# Fitting a nanobody to an acidic face of a lipoyl-binding domain

The surface this nanobody covered was a stretch of strands and flanking loops on a bacterial lipoyl-binding domain-containing protein. It was rich in acidic side chains, with a leucine and a valine lying among them. The structures and binding effects described here all came from computation, not experiment.

Target sequence: MLIEVKVPELTEGVTEATLLGWNKKKGDRVAEGENLTDLETTKVVVEVVAPAAGTLVEILKEEGNEVGEGDVIARIETDA

Starting nanobody: EVQLVESGGGTVQPGGSLRLSCEVSGTIFKIKRMGWDRQAPGKQRELVATINSKGQTKYADSVKGRFAISRDKDKNTVYLEMNNLKPEDTAVYYCDVVYRSRSTGRVVRSWGQGTQVTVSS

A model of the two together, with the target as the first chain:
């Protein structure tokens, strides 16, 4: 099953974040809760984690790209 | 523990140049990006320039064309070349780094102690 990795809820008053780079690459296996990337906002660094175990099959945003809450930034093919 | 050692600040006349440097050391797994902030008296700290792991740079509009950020590929050192300095550039300049900590495994942002830059006639 293909699932989307989305930018999580950011802190109040923050609408944008900068992607700091990926800790995994296309084709890597990932575990549920595993850190995939980090986003820098004006206030804090926000962690993006895998919502389920599987294979990271697509990366839609790269280091340096600006992203907003709810944006799809990657896709995982789950084992189920 | 991360240490940031800034140098190169001082007093110059308008139109002058300064080069700031910052050496980053400590329990670092991976540096995500390096940068410089500044804070003038009575103002909020503002991001001046950043350089990421790919060498991509970003600048505040107020310094574009006058400032250049760079890093030493052999060290964890970042530089800020400041040209055509104006009185409004007067501020404390802070080295800042976003890195993955070896000790915690988390990505955090840290700042140095700051170096004073004063542009006065």
């Amino acid at each position: 099953m293909l699932i989307e990795v989305k930018v999580p809820e950011l802190t109040e008053g923050v609408t944008e974040a900068t992607l700091l780079g990926w800790n995994k690459k296309k084709g890597d296996r990932v575990a549920e809760g595993e850190n995939l990337t980090d986003l820098e906002t004006t206030k804090v660094v926000v962690e993006v984690v895998a919502p389920a175990a599987g294979t990271l099959v697509e990366i839609l945003k790269e280091e340096g790209n600006e992203v907003g809450e709810g944006d799809v930034i990657a896709r995982i093919e789950t084992d189920a | 523990e991360v240490q940031l050692v800034e140098s190169g600040g001082g007093t110059v006349q308008p139109g002058g140049s300064l080069r700031l440097s910052c050496e980053v050391s400590g329990t670092i797994f991976k540096i995500k990006r390096m940068g410089w902030d500044r804070q003038a008296p009575g103002k909020q700290r503002e991001l001046v320039a950043t350089i990421n792991s790919k060498g991509q740079t970003k600048y505040a509009d107020s310094v574009k064309g006058r400032f250049a950020i760079s890093r030493d590929k052999d060290k964890n050192t970042v530089y800020l070349e400041m040209n055509n300095l104006k009185p409004e550039d007067t501020a404390v300049y802070y080295c800042d780094v976003v890195y993955r900590s070896r000790s915690t495994g988390r990505v955090v942002r840290s700042w140095g102690q700051g170096t004073q830059v004063t542009v006065s006639s």

Residues are numbered sequentially along each chain, not by an antibody scheme. Every change was made in the nanobody, and each mutant was built from and compared with the best design so far, the incumbent.

## The strands around target L20 and V45

The first mutant combined S53T and V98I. In CDR2, S53 had hydrogen-bonded to target E63, while V98 in CDR3 only grazed target L20, E40 and V45. The predicted verdict was a gain, and this became the incumbent. T53 kept the hydrogen bonds and added packing against E63, and I98 settled against the residues valine had grazed, although the binder's R109 lost its salt bridge to E40. Each change added a methyl group, and either may have filled spare room.

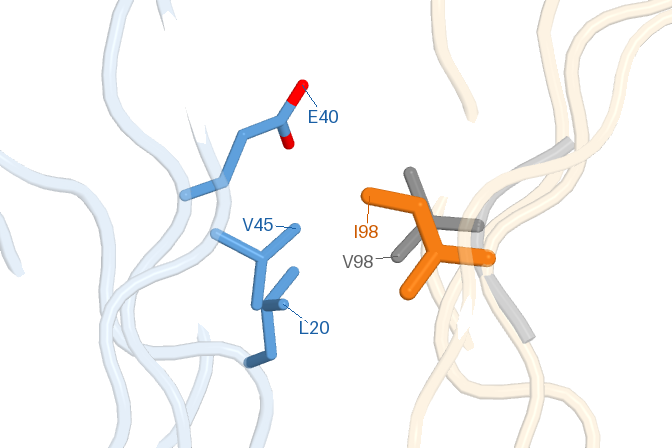
V98I beside target L20, E40 and V45, with the old side chain gray, the new one orange and target residues blue. Throughout, dashed lines are the polar contacts of just the one model drawn; some don't hold up in repeat predictions, and the text doesn't count them.

R100S and V107L both lay in CDR3, where R100 hydrogen-bonded to target N23 and N35, and V107 rested on target D38 and V45. Under these changes, predicted affinity went down. No reliable pose emerged, so any reason is an inference: serine may have been too short for arginine's partners, or leucine too long for valine's seat.

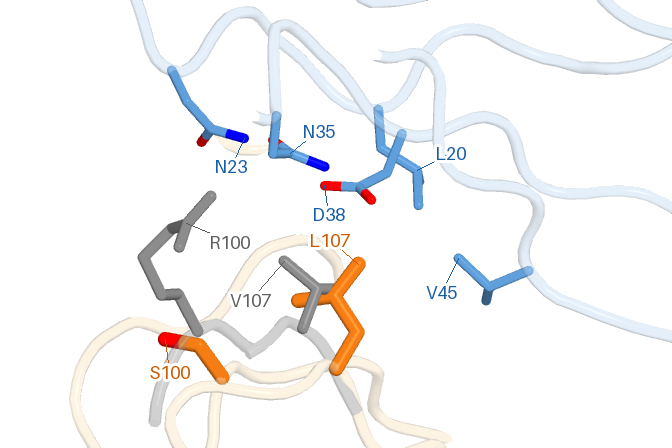
V107L and R100S near target N23, N35, D38 and V45.

Next came R33K and I98R. R33 in CDR1 formed a salt bridge with target E40, and I98 sat against target L20, E40 and V45. Modelled binding was greatly diminished, and the complex could not be placed with confidence. Lysine kept the charge but lacked arginine's broad hydrogen-bonding head, while R98 would have pushed a charge into a partly greasy spot.

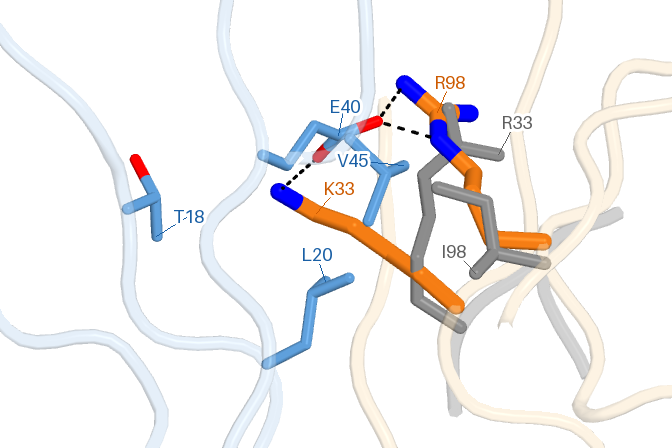
I98R and R33K near target T18, L20, E40 and V45.

## CDR2 and the loop at target E63

K30R and N52R replaced a CDR1 lysine that brushed target W22 and a CDR2 asparagine that lay against target E63. The pair was predicted to be strongly unfavorable, with no dependable pose. Extra positive charge might seem to suit an acidic target, but arginine may simply have been too big for position 52.

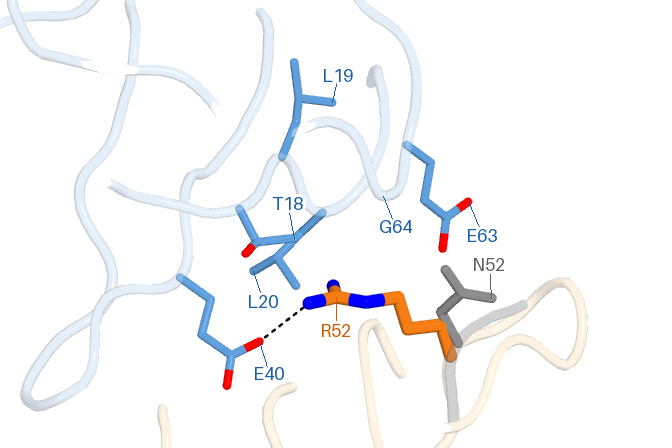
N52R near target L20, E40, E63 and G64.

N52H, T53Y and V107N altered two residues leaning on target E63, along with the valine on target D38 and V45. The computed verdict was a heavy loss. The model offered no trustworthy arrangement, but two rings could have crowded the E63 loop, and asparagine would have set a polar group against V45.

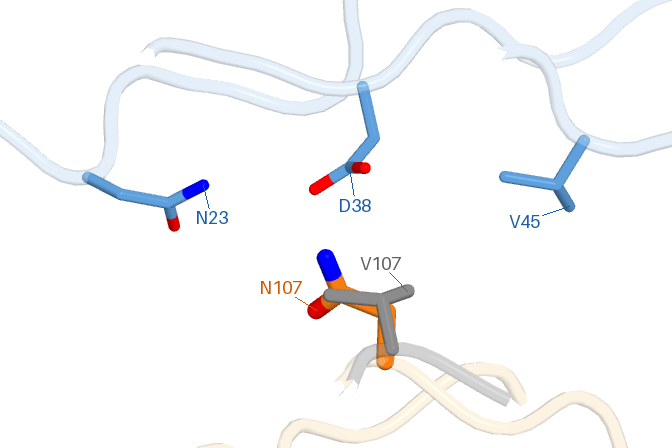
V107N near target N23, D38 and V45, with the mutant laid onto the earlier design's pose.

## The arginines near target E40

R33S and R100K removed the arginine paired with target E40 and the one hydrogen-bonded to target N23 and N35. With both changes, expected affinity fell. S33 still hydrogen-bonded to E40, but K100 scarcely reached N23. The binder's R109 picked up a salt bridge to E40 and a hydrogen bond to the backbone of target T41, apparently too little to make up for the missing arginines.

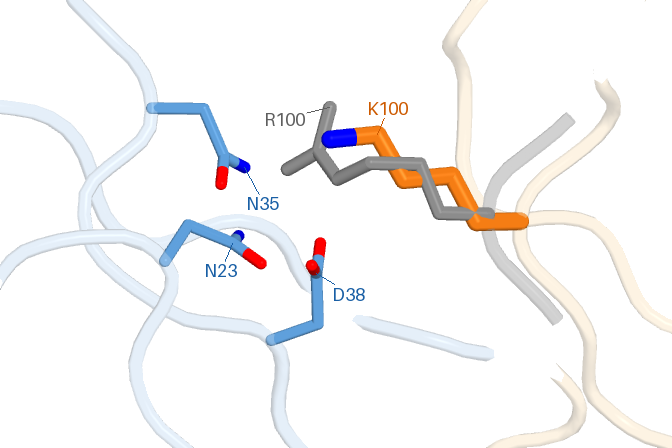
R100K near target N23, N35 and D38.

Q56S and R109Q touched the margins: Q56 in CDR2 skimmed target E63 and G64, and R109 in CDR3 skimmed target E40. Predicted binding was diminished, and the pose became uncertain. Such faint contacts did not explain the result, though losing a positive charge near an acidic surface may have mattered.

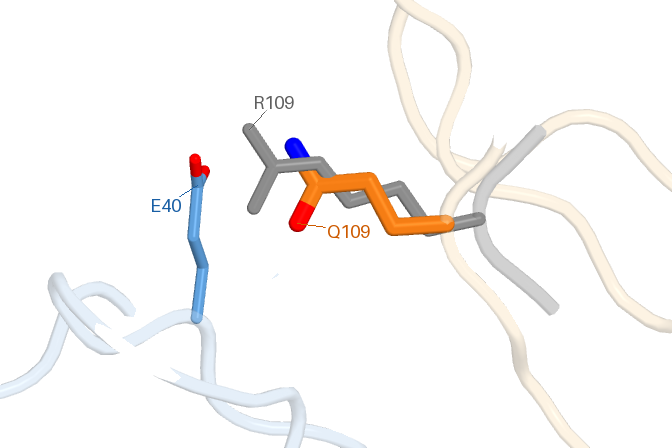
R109Q near target E40.

R33F and T53A replaced the salt-bridge partner of target E40 and the threonine hydrogen-bonded to target E63. The computation rated them highly unfavorable and found no convincing pose. Neither new side chain could hydrogen-bond, and phenylalanine in particular may have covered E40 while offering its charge nothing.

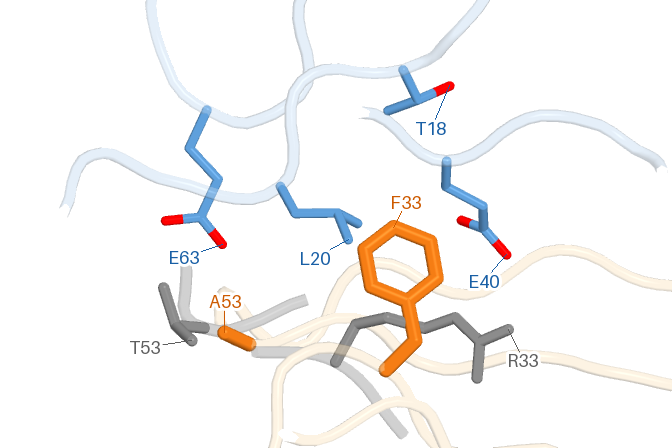
R33F and T53A near target L20, E40 and E63.

## Around the rim of the site

F29G and K32Y both fell in CDR1. F29 had no lasting contact with the target, whereas K32 lay on target L20 and hydrogen-bonded to target N23. The prediction came back as a loss, without a settled pose. Tyrosine may have fitted poorly where a slender, flexible chain had been, or glycine may have loosened the loop.

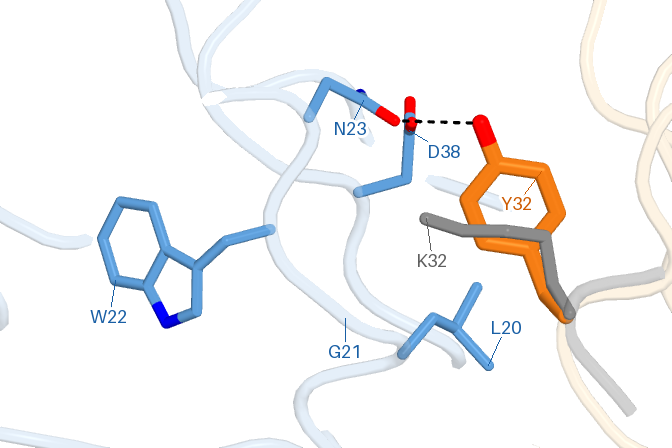
K32Y near target L20, G21, W22, N23 and D38.

Q56H was paired with V107N, changing the glutamine at the edge of target E63 and G64 and the valine on target D38 and V45. Under this pair, computed affinity dropped steeply, and no credible complex formed. V107N had now appeared in two large losses, which hinted that the site preferred a nonpolar residue, though it was never tested alone.

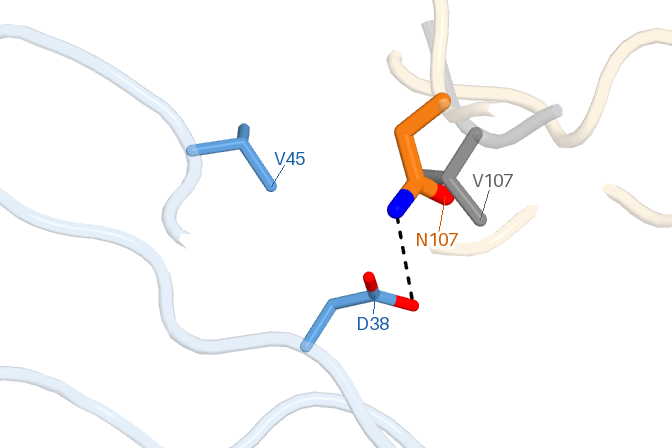
V107N near target D38 and V45.

N52Y and K58F put aromatic rings into CDR2. N52 had rested against target E63, and K58 had a hydrogen bond to target T18 and a salt bridge to target E66. Modelled binding was sharply weakened, leaving the pose unresolved. Phenylalanine could replace neither of lysine's polar interactions, and tyrosine, like arginine and histidine before it, may have overfilled position 52.

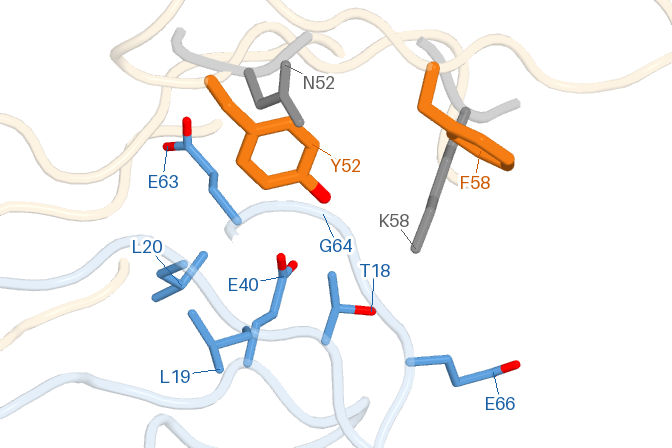
N52Y and K58F near target T18, L20, E63, G64 and E66.

R100G and V107I revisited the arginine that reached target N23 and N35 and the valine on target D38 and V45. The combination was predicted to be unfavorable and gave no reliable pose. Isoleucine was a modest step from valine, so the missing arginine and a floppier CDR3 seemed likelier causes, but the effects could not be separated.

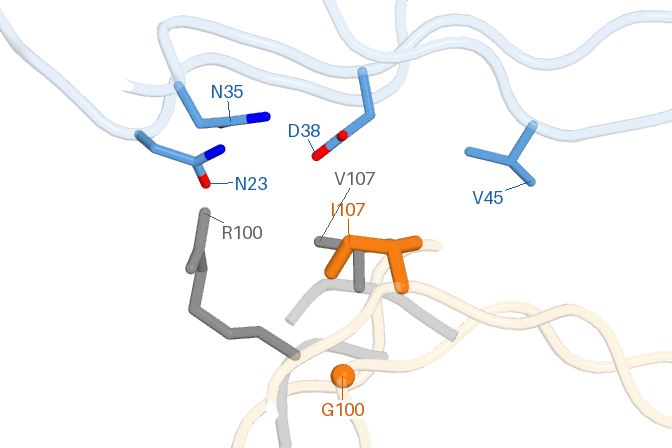
V107I and R100G near target N23, N35, D38 and V45.

K54Y and I98V changed a CDR2 lysine lying against target E63 and the isoleucine on target L20, E40 and V45. The modelled result was a large loss, with no firm placement of the binder. Valine had been compatible with a pose in the starting design, so suspicion fell partly on tyrosine, which removed a positive charge beside E63. Thinner packing at 98 may have added to the cost.

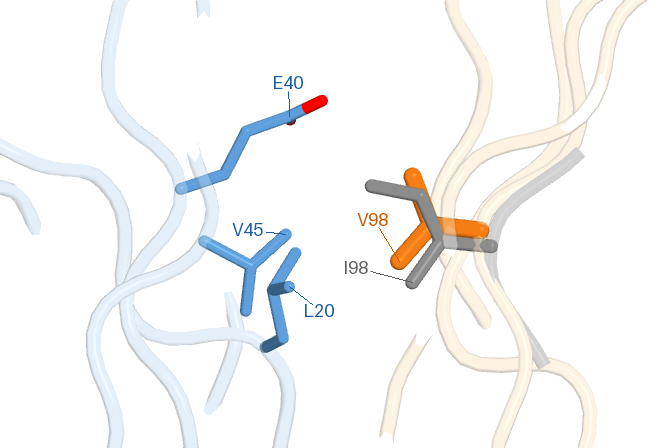
I98V near target L20, E40 and V45.

## From target D38 across to E63

K32Q and T53N came next. K32 had touched target L20 and hydrogen-bonded to target N23, while T53 had both packed against and hydrogen-bonded to target E63. With these changes, predicted affinity rose, and the mutant became the incumbent. Q32 stayed on L20 but hydrogen-bonded to target D38 instead, N53 kept only the backbone hydrogen bond to E63, and the binder's V107 gained contact with target E47. A slightly different seating on the strands may have helped, although neither change could be credited alone.

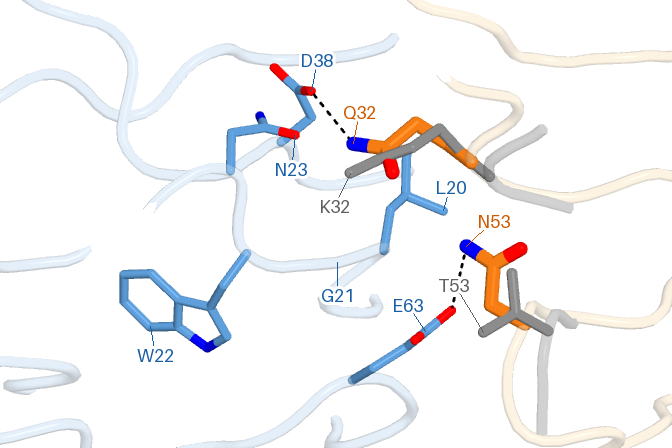
K32Q and T53N near target L20, N23, D38 and E63.

R33F and I98Y targeted neighbors at the center: R33 now lay on target L20 as well as pairing with target E40, and I98 covered target L20, E40 and V45. Expected binding was severely diminished, and no believable pose remained. Two rings probably overfilled the patch while depriving E40 of its charged partner.

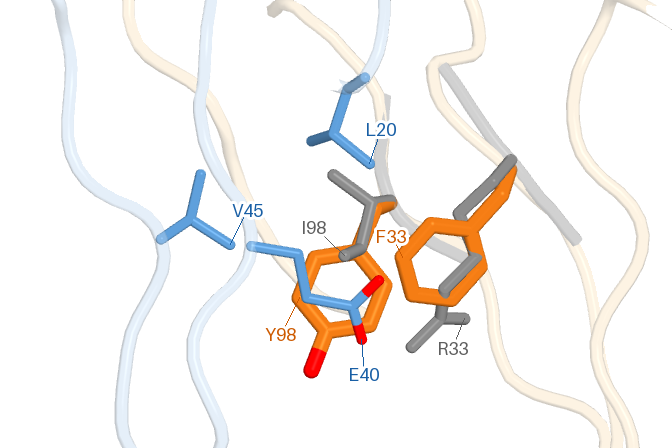
I98Y and R33F near target L20, E40 and V45, with the mutant laid onto the earlier design's pose.

I98H, R100A and R106I all lay in CDR3. I98 sat on target L20, E40 and V45, R100 now engaged target N35 and formed a salt bridge with target D38, and R106 just brushed target E47. The trio was computed to be very unfavorable, with an indeterminate pose. Removing two positive charges near acids and putting a polar ring on the hydrophobic patch could each have contributed.

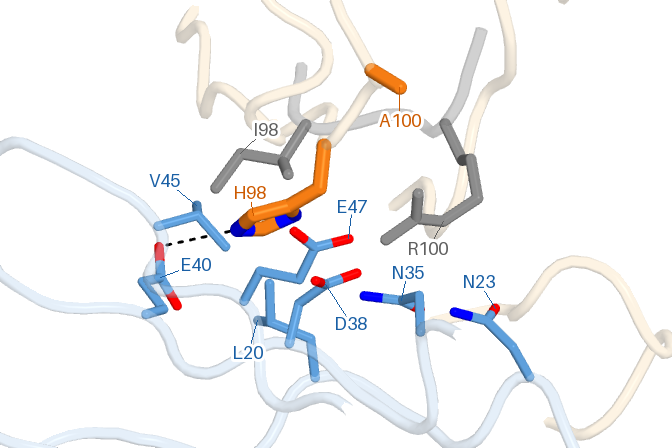
I98H and R100A near target L20, N35, D38, E40, V45 and E47.

N53T and Q56E returned to CDR2, where N53 made a backbone hydrogen bond to target E63 and Q56 lightly touched target E63 and G64. The predicted verdict was a large loss. T53 recovered its earlier contacts, and E56 stayed peripheral. The binder's K58 traded its salt bridge with target E66 for a hydrogen bond to the G64 backbone, R109 paired with target E40, and V107 left target E47. Since threonine had served in an earlier incumbent, repulsion between E56 and E63 was a plausible, though unisolated, cause.

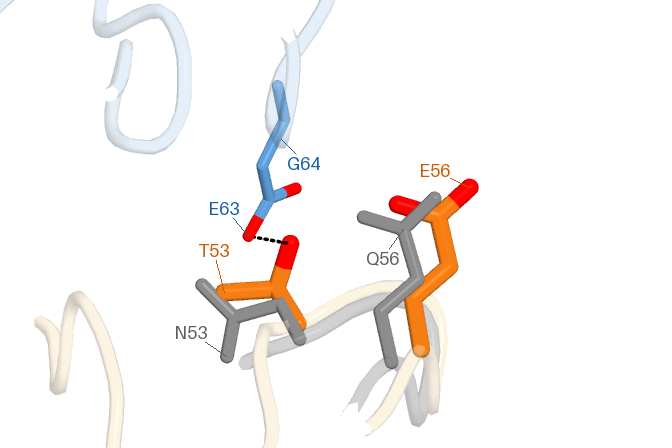
N53T and Q56E near target E63 and G64.

F29S, T104L and V107P were made together. Neither F29 in CDR1 nor T104 in CDR3 had steady contact with the target, while V107 lay on target D38, V45 and E47. Under these changes, predicted affinity went up, giving a new incumbent. P107 covered the same residues, S29 and L104 stayed off the interface, and the binder's R100 lost its hydrogen bond to target N35. The contacts did not explain the gain, though proline may have stiffened CDR3 in a useful shape.

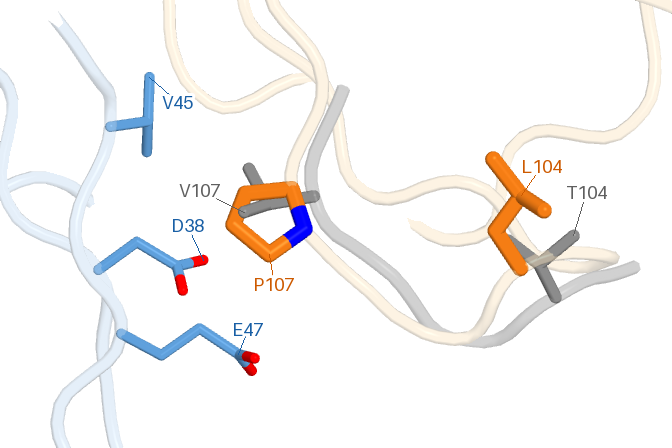
V107P and T104L, with target D38, V45 and E47.

## The interface as a whole

That last mutant was the best overall, with a confidently modelled interface and far better predicted binding than the start. It carried F29S, K32Q, S53N, V98I, T104L and V107P.

Final nanobody: EVQLVESGGGTVQPGGSLRLSCEVSGTISKIQRMGWDRQAPGKQRELVATINNKGQTKYADSVKGRFAISRDKDKNTVYLEMNNLKPEDTAVYYCDVIYRSRSLGRPVRSWGQGTQVTVSS

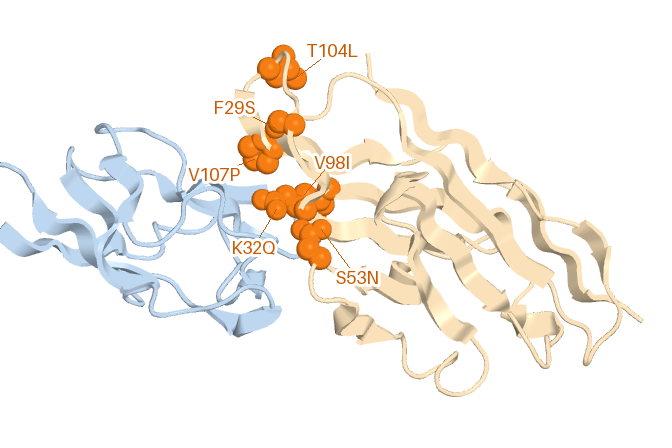
The final complex, with the target pale blue, the binder pale orange and side chains that differ from the start shown as orange spheres.

Because changes always came in groups, what this target wants must be read from patterns. The predictions favored compact nonpolar residues over its strands: isoleucine at binder position 98, against target L20, E40 and V45, and proline or valine at 107, against target D38, V45 and E47. They also favored arginines beside these, with R33 pairing with target E40 and R100 with target D38 and E47. Every mutant that replaced either arginine fared worse, even with lysine.

Around that center, the favored side chains were polar. In CDR1, K30 hydrogen-bonded to target N23 and the W22 backbone, while Q32 lay on target L20 and hydrogen-bonded to D38 and the G21 backbone. In CDR2, N52 and K54 rested against target E63, and a small polar residue at 53 held it through a backbone hydrogen bond.

The predictions argued against bulky replacements at 52 through 54, aromatic rings at 32, 33 or 98, and charged or polar groups at 98 or 107. They also discouraged stripping positive charge from the interface or placing a new acid beside target E63.